Client: My target is a nuclear transport factor 2 family protein from Streptomyces.

Target sequence: MAETDAAVREAIECELRLLAPEVRRSPELLGSLLHPQFTEFGYSGRRWNRESIVAELTERPVPVRPVTTTGMQGVRLADDLVHLTFDTDHNGRLAHRSSLWRRTGDGWLLWFHQATPFRRPQE

Starting minibinder sequence: SLYGEIVMEFFDELLEEMRSIPEVTPEQIKFAEEKKELAKKLNDQEKQGLLEVVLKYLKKIGNPKVLQVYYDFFIEI

Folding the sequences together gives this model.
Amino acid sequence: MAETDAAVREAIECELRLLAPEVRRSPELLGSLLHPQFTEFGYSGRRWNRESIVAELTERPVPVRPVTTTGMQGVRLADDLVHLTFDTDHNGRLAHRSSLWRRTGDGWLLWFHQATPFRRPQE
Amino acid sequence: SLYGEIVMEFFDELLEEMRSIPEVTPEQIKFAEEKKELAKKLNDQEKQGLLEVVLKYLKKIGNPKVLQVYYDFFIEI
């Protein structure tokens, strides 16, 4: 019943766009959603920035696997800042994920992302 | 730790894929096997470092199965 904040809805749409196969297949499109100062701690614990992610994906094209996203939630932390949390299942590999989206001009750019791997509890 | 276990699972998956690929040489398989055996004795950060060395070396081969393991490990954004 809760009315979702428009900024939160917009950030969620941007996050889902990052997950779309056509975006993940294109370093140019994916890079266009990342803030110039973007950083992330990836699933492996490795630190990435916009340049290193785009360079990595440009160097070798890879098949895109489906990613299941559940539990998407968002909170508006400021006029120009939304925090999203969600879980992903990537070929049986589970992660809790956190994204910070910043409003930049008329759109949103991903400022920060972190994945934390986890295992299902017993059953 | 969970992180160390995940790294060793990627080593196992990588070796399985390499053994199924005709263009992967026995020397390349032995290289990866030796790094996996060494990684067993190391802490989590060192395990990751060894896996990354092997993956980076093998990424240059360009085989889709090896690349898939590489990108599964790094699961970005």

Consultant: Every structure and outcome here comes from a computational prediction, and none from a measurement.

Client: What does the binder substitution Gln48Leu do?

Consultant: Gln48, in helix 3, hydrogen bonds to the backbone of target Ser44. The variant is predicted to bind far worse, and the model cannot place it reliably. Leucine's side chain cannot hydrogen bond, which may matter here. The starting design remains the parent, the design each new variant is built on and compared with.

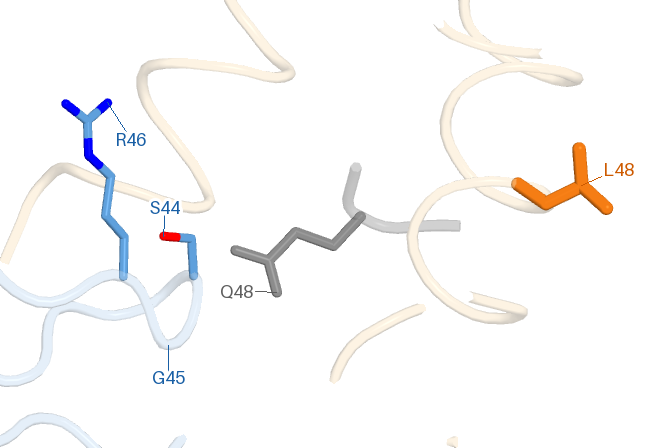
Gln48Leu laid onto the parent's pose near target Ser44, Gly45 and Arg46, with the old side chain gray, the new one orange and target residues blue. Throughout, dashed lines are the polar contacts of just the one model drawn; only those that persist from model to model count as bonds in the text.

Client: What about Glu76Thr, in the binder's tail loop?

Consultant: Glu76 rests against target Trp48. Predicted affinity is essentially unchanged, so the parent stays. Thr76 hydrogen bonds to target Arg97, while binder Gln48 loses its bond to target Ser44 and binder Phe74 leaves Trp48. The gains and losses may cancel.

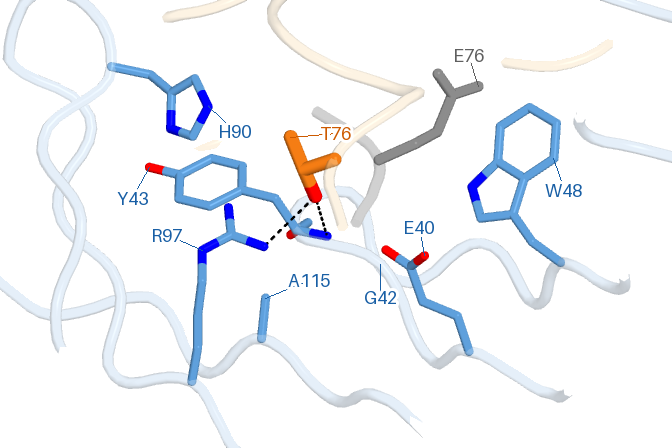
Glu76Thr with target residues including Trp48 and Arg97.

Client: And Glu52Tyr, in helix 3?

Consultant: Glu52 only grazes target Arg46. By the model, the variant is about as likely to bind as the parent, and it is not kept. Tyr52 lies against Arg46, but binder Tyr70 loses its hydrogen bond to target Glu56, perhaps offsetting the added packing.

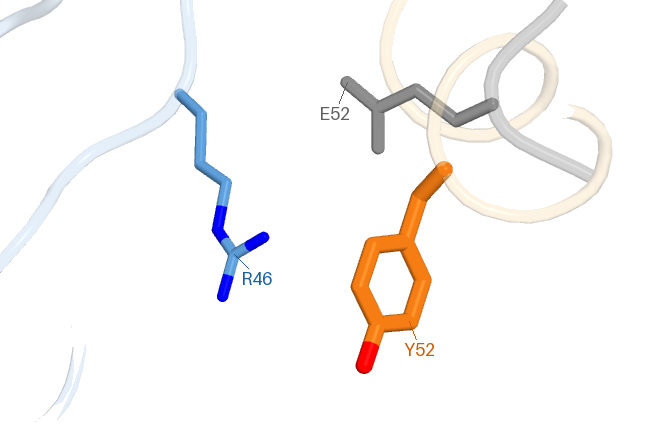
Glu52Tyr beside target Arg46.

Client: How does Asp72Ala fare?

Consultant: Asp72, in helix 4, forms a salt bridge with target Arg65. Predicted affinity decreases, and no dependable pose emerges. Alanine has no charge to pair with the arginine, which is the likely cost.

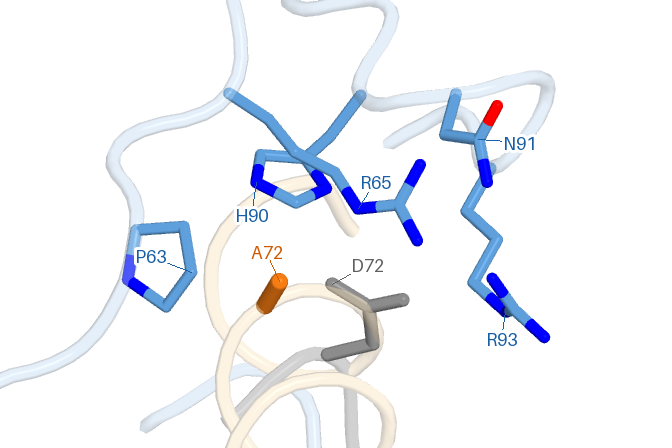
Asp72Ala laid onto the parent's pose near target Arg65, His90 and Asn91.

Client: What happens next door with Phe73Leu?

Consultant: Phe73, at the end of helix 4, touches target Ser44. This variant is predicted to bind better and becomes the parent. Leu73 leans on target Arg93 instead, binder Tyr71 gains target Arg60 and Pro61, and the tail loop settles into different contacts. Removing the bulky ring may allow that rearrangement.

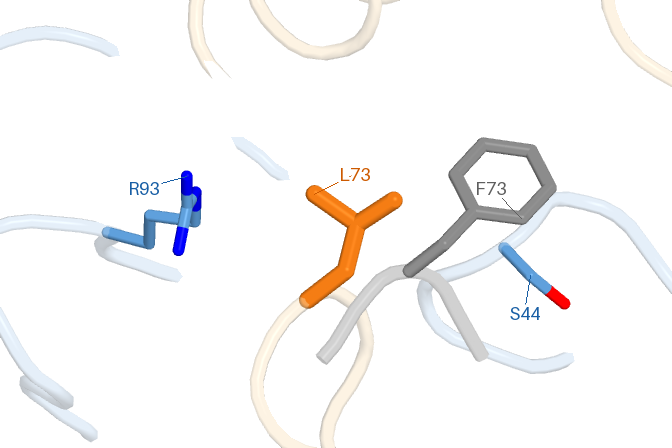
Phe73Leu with target Ser44 and Arg93.

Client: On that parent, what does Ile77Gln do?

Consultant: Ile77, the binder's terminal residue, now contacts target Phe38, Glu40, Ile53, Leu57 and His113. The variant is less likely to bind, by the model. Gln77 touches target Leu18 and hydrogen bonds to His113, but that bond probably does not repay the lost hydrophobic packing.

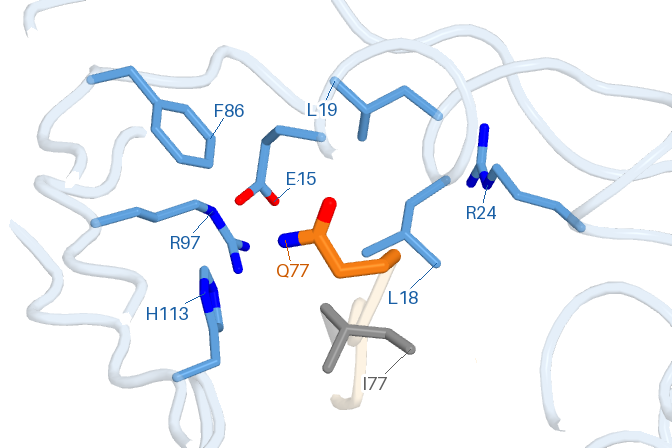
Ile77Gln with target residues including Leu18 and His113.

Client: And Glu76Arg?

Consultant: In this parent, Glu76 fits against target Gly42, Tyr43, Trp48 and Ile53. It hydrogen bonds to the backbone of target Tyr43 and Ser44 and to the Ser44 side chain, despite the like charge of target Glu40 nearby. Predicted affinity decreases sharply. Arg76 forms a salt bridge with Glu40, but gives up those hydrogen bonds and approaches the positive target Arg97, apparently a poor trade.

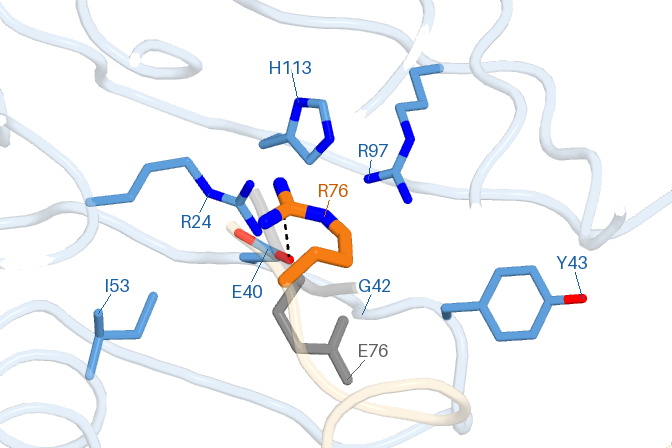
Glu76Arg with target residues including Glu40, Tyr43 and Arg97.

Client: What about Ile75Phe, also in the tail?

Consultant: Ile75 touches target Pro63 and His90, and its backbone hydrogen bonds to target Arg97. Predicted affinity increases, making this the new parent. Phe75 keeps His90 and the backbone bond while reaching target Leu19, Arg24 and Val67. The larger ring seems to fill this partly hydrophobic site more fully.

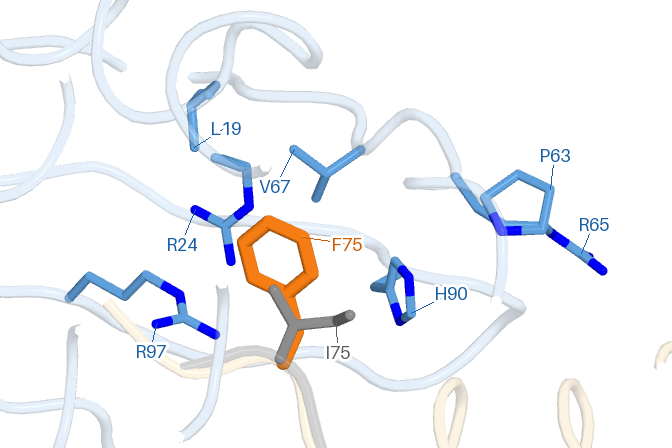
Ile75Phe with target residues including Leu19, Arg24, Val67 and His90.

Client: With Leu73 and Phe75 in place, how does Glu76Ser do?

Consultant: Glu76 still hydrogen bonds to target Tyr43 and Ser44. The variant is predicted to bind much worse. Ser76 bonds to target Glu40 instead, and binder Phe75 loses target Leu19 and Val67. Serine is probably too short to hold the tail as glutamate does.

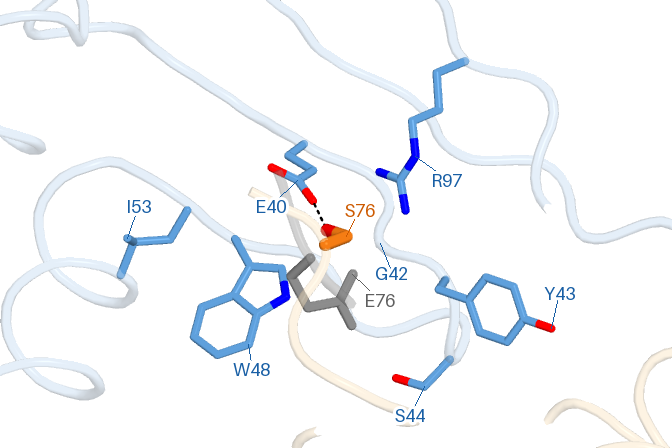
Glu76Ser with target residues including Glu40, Tyr43 and Ser44.

Client: What does Leu73Asp do?

Consultant: Leu73 lies against target Arg93. By the model, the variant is far less likely to bind, and it has no trustworthy pose. Aspartate might be expected to pair with arginine, so the contacts don't explain this. Another negative charge close to binder Asp72 and Glu76 may be unfavorable.

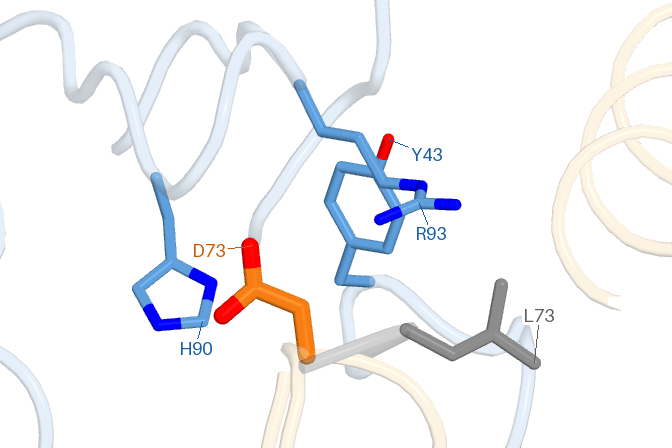
Leu73Asp laid onto the parent's pose near target Tyr43, His90 and Arg93.

Client: And Leu73Asn?

Consultant: It replaces the same leucine contact with target Arg93. The variant is predicted to bind better and is carried forward as the parent. Asn73 hydrogen bonds to Arg93, with the other contacts unchanged. Its amide can accept a bond from arginine without adding charge, which may set it apart from the similarly sized aspartate.

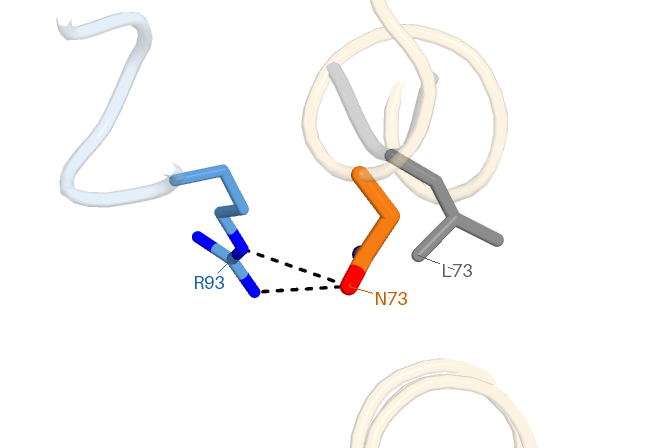
Leu73Asn beside target Arg93.

Client: How does Glu76Lys fare on this parent?

Consultant: Glu76 retains its bonds to target Tyr43 and Ser44. There is a large decrease in predicted affinity. Lys76 keeps a backbone bond to target Arg24 but loses the others and sits near target Arg97, while binder Phe75 leaves target Leu19 and His90. As with arginine, lost bonds and charge repulsion probably combine.

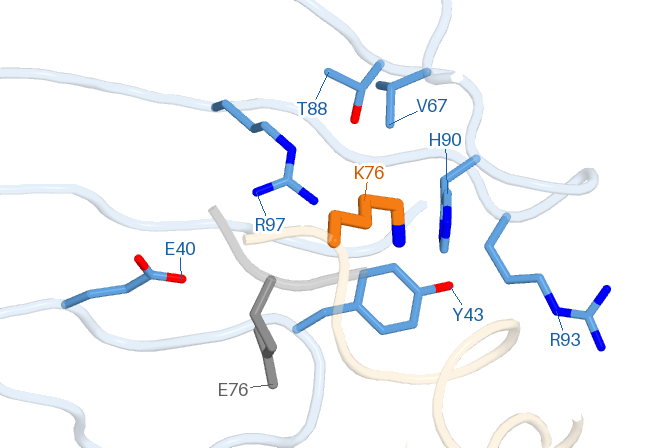
Glu76Lys with target residues including Glu40, Tyr43 and Arg97.

Client: What about Glu76Gln?

Consultant: Glu76 engages that same Tyr43 and Ser44 loop of the target, and glutamine is nearly the same shape. The variant is predicted to bind far worse. Gln76 touches and hydrogen bonds to target Trp48, but no longer bonds to the loop. This suggests the site needs a carboxylate, with both oxygens able to accept hydrogen bonds, as well as reach.

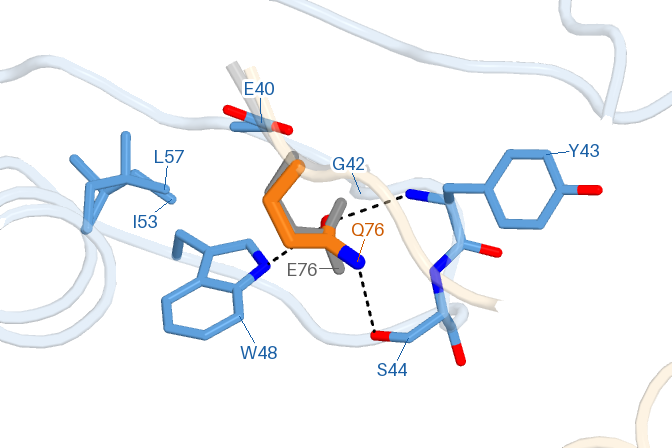
Glu76Gln with target residues including Tyr43, Ser44 and Trp48.

Client: What happens with Phe75Pro?

Consultant: Phe75 sits among target Leu19, Arg24, Val67 and His90. Binding is less likely, by the model. Pro75 keeps His90 and the backbone bond to target Arg97, and adds target Tyr43. Its small ring misses the rest of the site, which likely accounts for the drop.

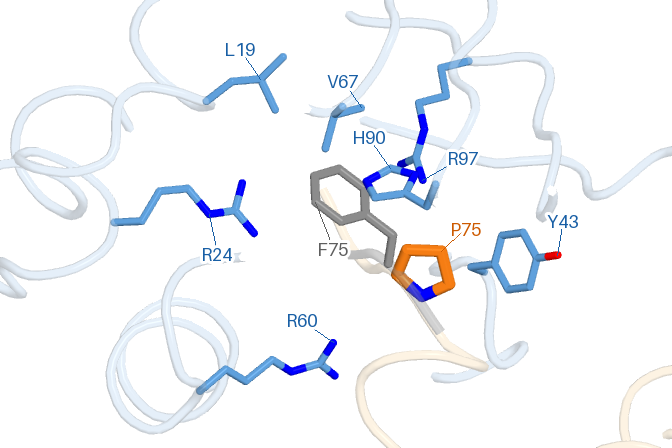
Phe75Pro with target residues including Leu19, Tyr43, Val67 and His90.

Client: And Phe74Asp, at the start of the tail?

Consultant: Phe74 lies over target Tyr43 and Ser44. Predicted affinity decreases steeply. Asp74 forms a salt bridge with target Arg60 but comes near the negative target Glu56, and binder Ile6 also loses Tyr43. The charge pair seems a poor replacement for aromatic packing.

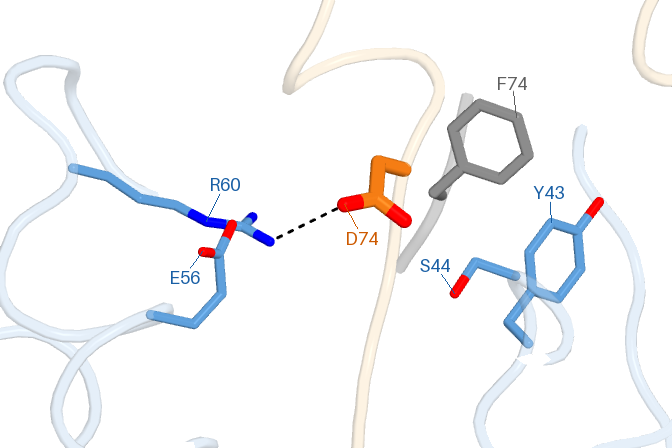
Phe74Asp with target Tyr43, Ser44, Glu56 and Arg60.

Client: What does Gln48Leu do on the current parent?

Consultant: Gln48 now rests against target Gly45 and Arg46, without its earlier hydrogen bond. The variant is again much less likely to bind, by the model, and its placement is uncertain. Losing that bond therefore cannot explain both results. A polar side chain may suit this spot, but the contacts don't show why.

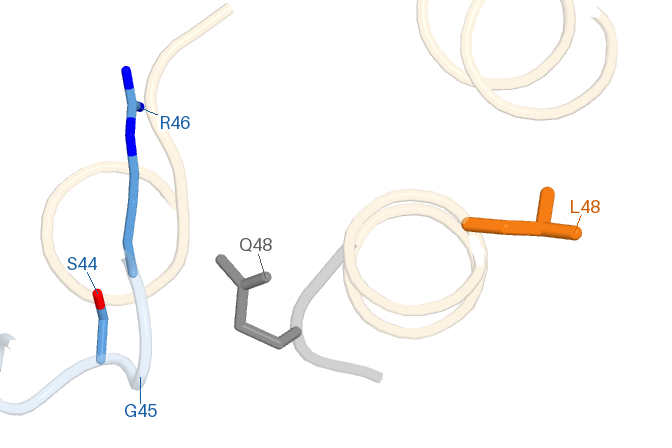
Gln48Leu laid onto the current parent's pose near target Ser44, Gly45 and Arg46.

Client: How about Phe74Trp?

Consultant: Phe74 covers target Tyr43 and Ser44, as before. This variant is predicted to bind much worse. Trp74 touches the same residues, and only the contact between binder Ile6 and Tyr43 disappears. The larger ring may crowd the site, though the contacts hardly explain so large an effect.

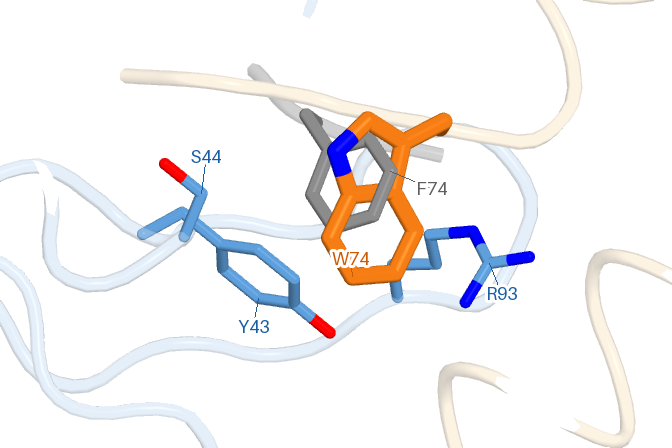
Phe74Trp with target Tyr43, Ser44 and Arg93.

Client: And Ile77Lys?

Consultant: Here Ile77 touches target Leu18, and its backbone hydrogen bonds to target Glu40. Predicted affinity decreases. Lys77 gains a salt bridge with target Glu15 and lies against target Leu19, Phe86 and His113. Putting a charge among those largely nonpolar neighbors may cost more than the bridge returns.

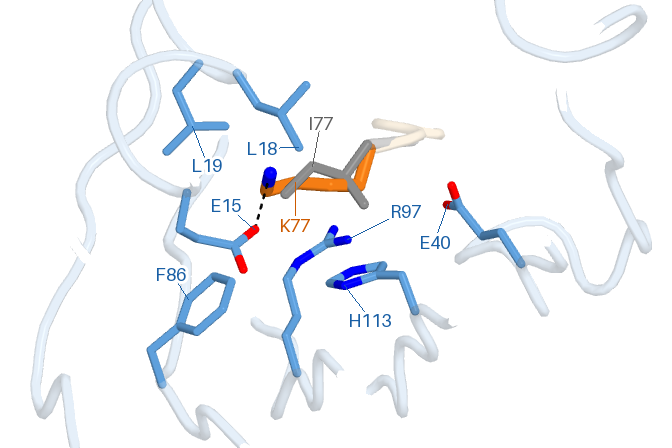
Ile77Lys with target residues including Glu15, Leu18, Leu19 and Phe86.

Client: Which design ranks highest overall?

Consultant: The one with Phe73Asn/Ile75Phe, which is predicted to bind far better than the starting design.

Its sequence: SLYGEIVMEFFDELLEEMRSIPEVTPEQIKFAEEKKELAKKLNDQEKQGLLEVVLKYLKKIGNPKVLQVYYDNFFEI

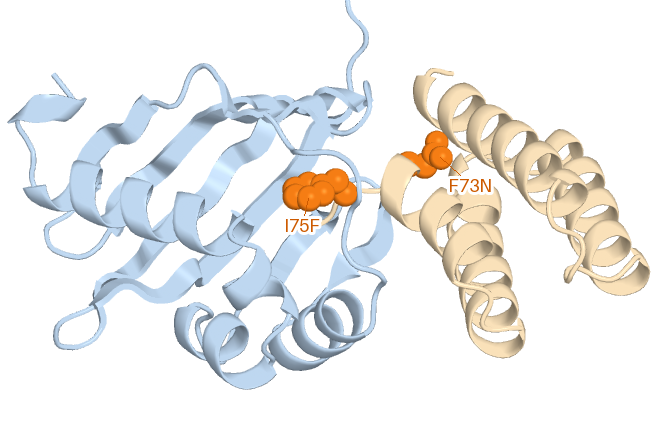
The whole final complex, with the target pale blue, the binder pale orange and the Phe73Asn/Ile75Phe side chains as orange spheres.

Client: So what does this target want from a binder?

Consultant: The predictions favor an interface built around the end of binder helix 4 and the tail. They prefer Asp72 paired with target Arg65, and a neutral hydrogen bond acceptor, Asn73, facing target Arg93. Phenylalanine is favored both at 74, over target Tyr43 and Ser44, and at 75, where it reaches target Leu19 and Val67. Once the tail places position 76 against the target's Tyr43 and Ser44 loop, glutamate outranks every replacement tried. Position 77 favors hydrophobic isoleucine and position 48 glutamine, while 52 tolerates tyrosine in the starting design.

The predictions argue against leucine at 48, alanine at 72, aspartate at 73 or 74, tryptophan at 74, proline at 75, a positive charge at 76, and polar side chains at 77. They also warn against giving up good packing or hydrogen bonds for a salt bridge, since new bridges at 74, 76 and 77 all come with lower predicted affinity.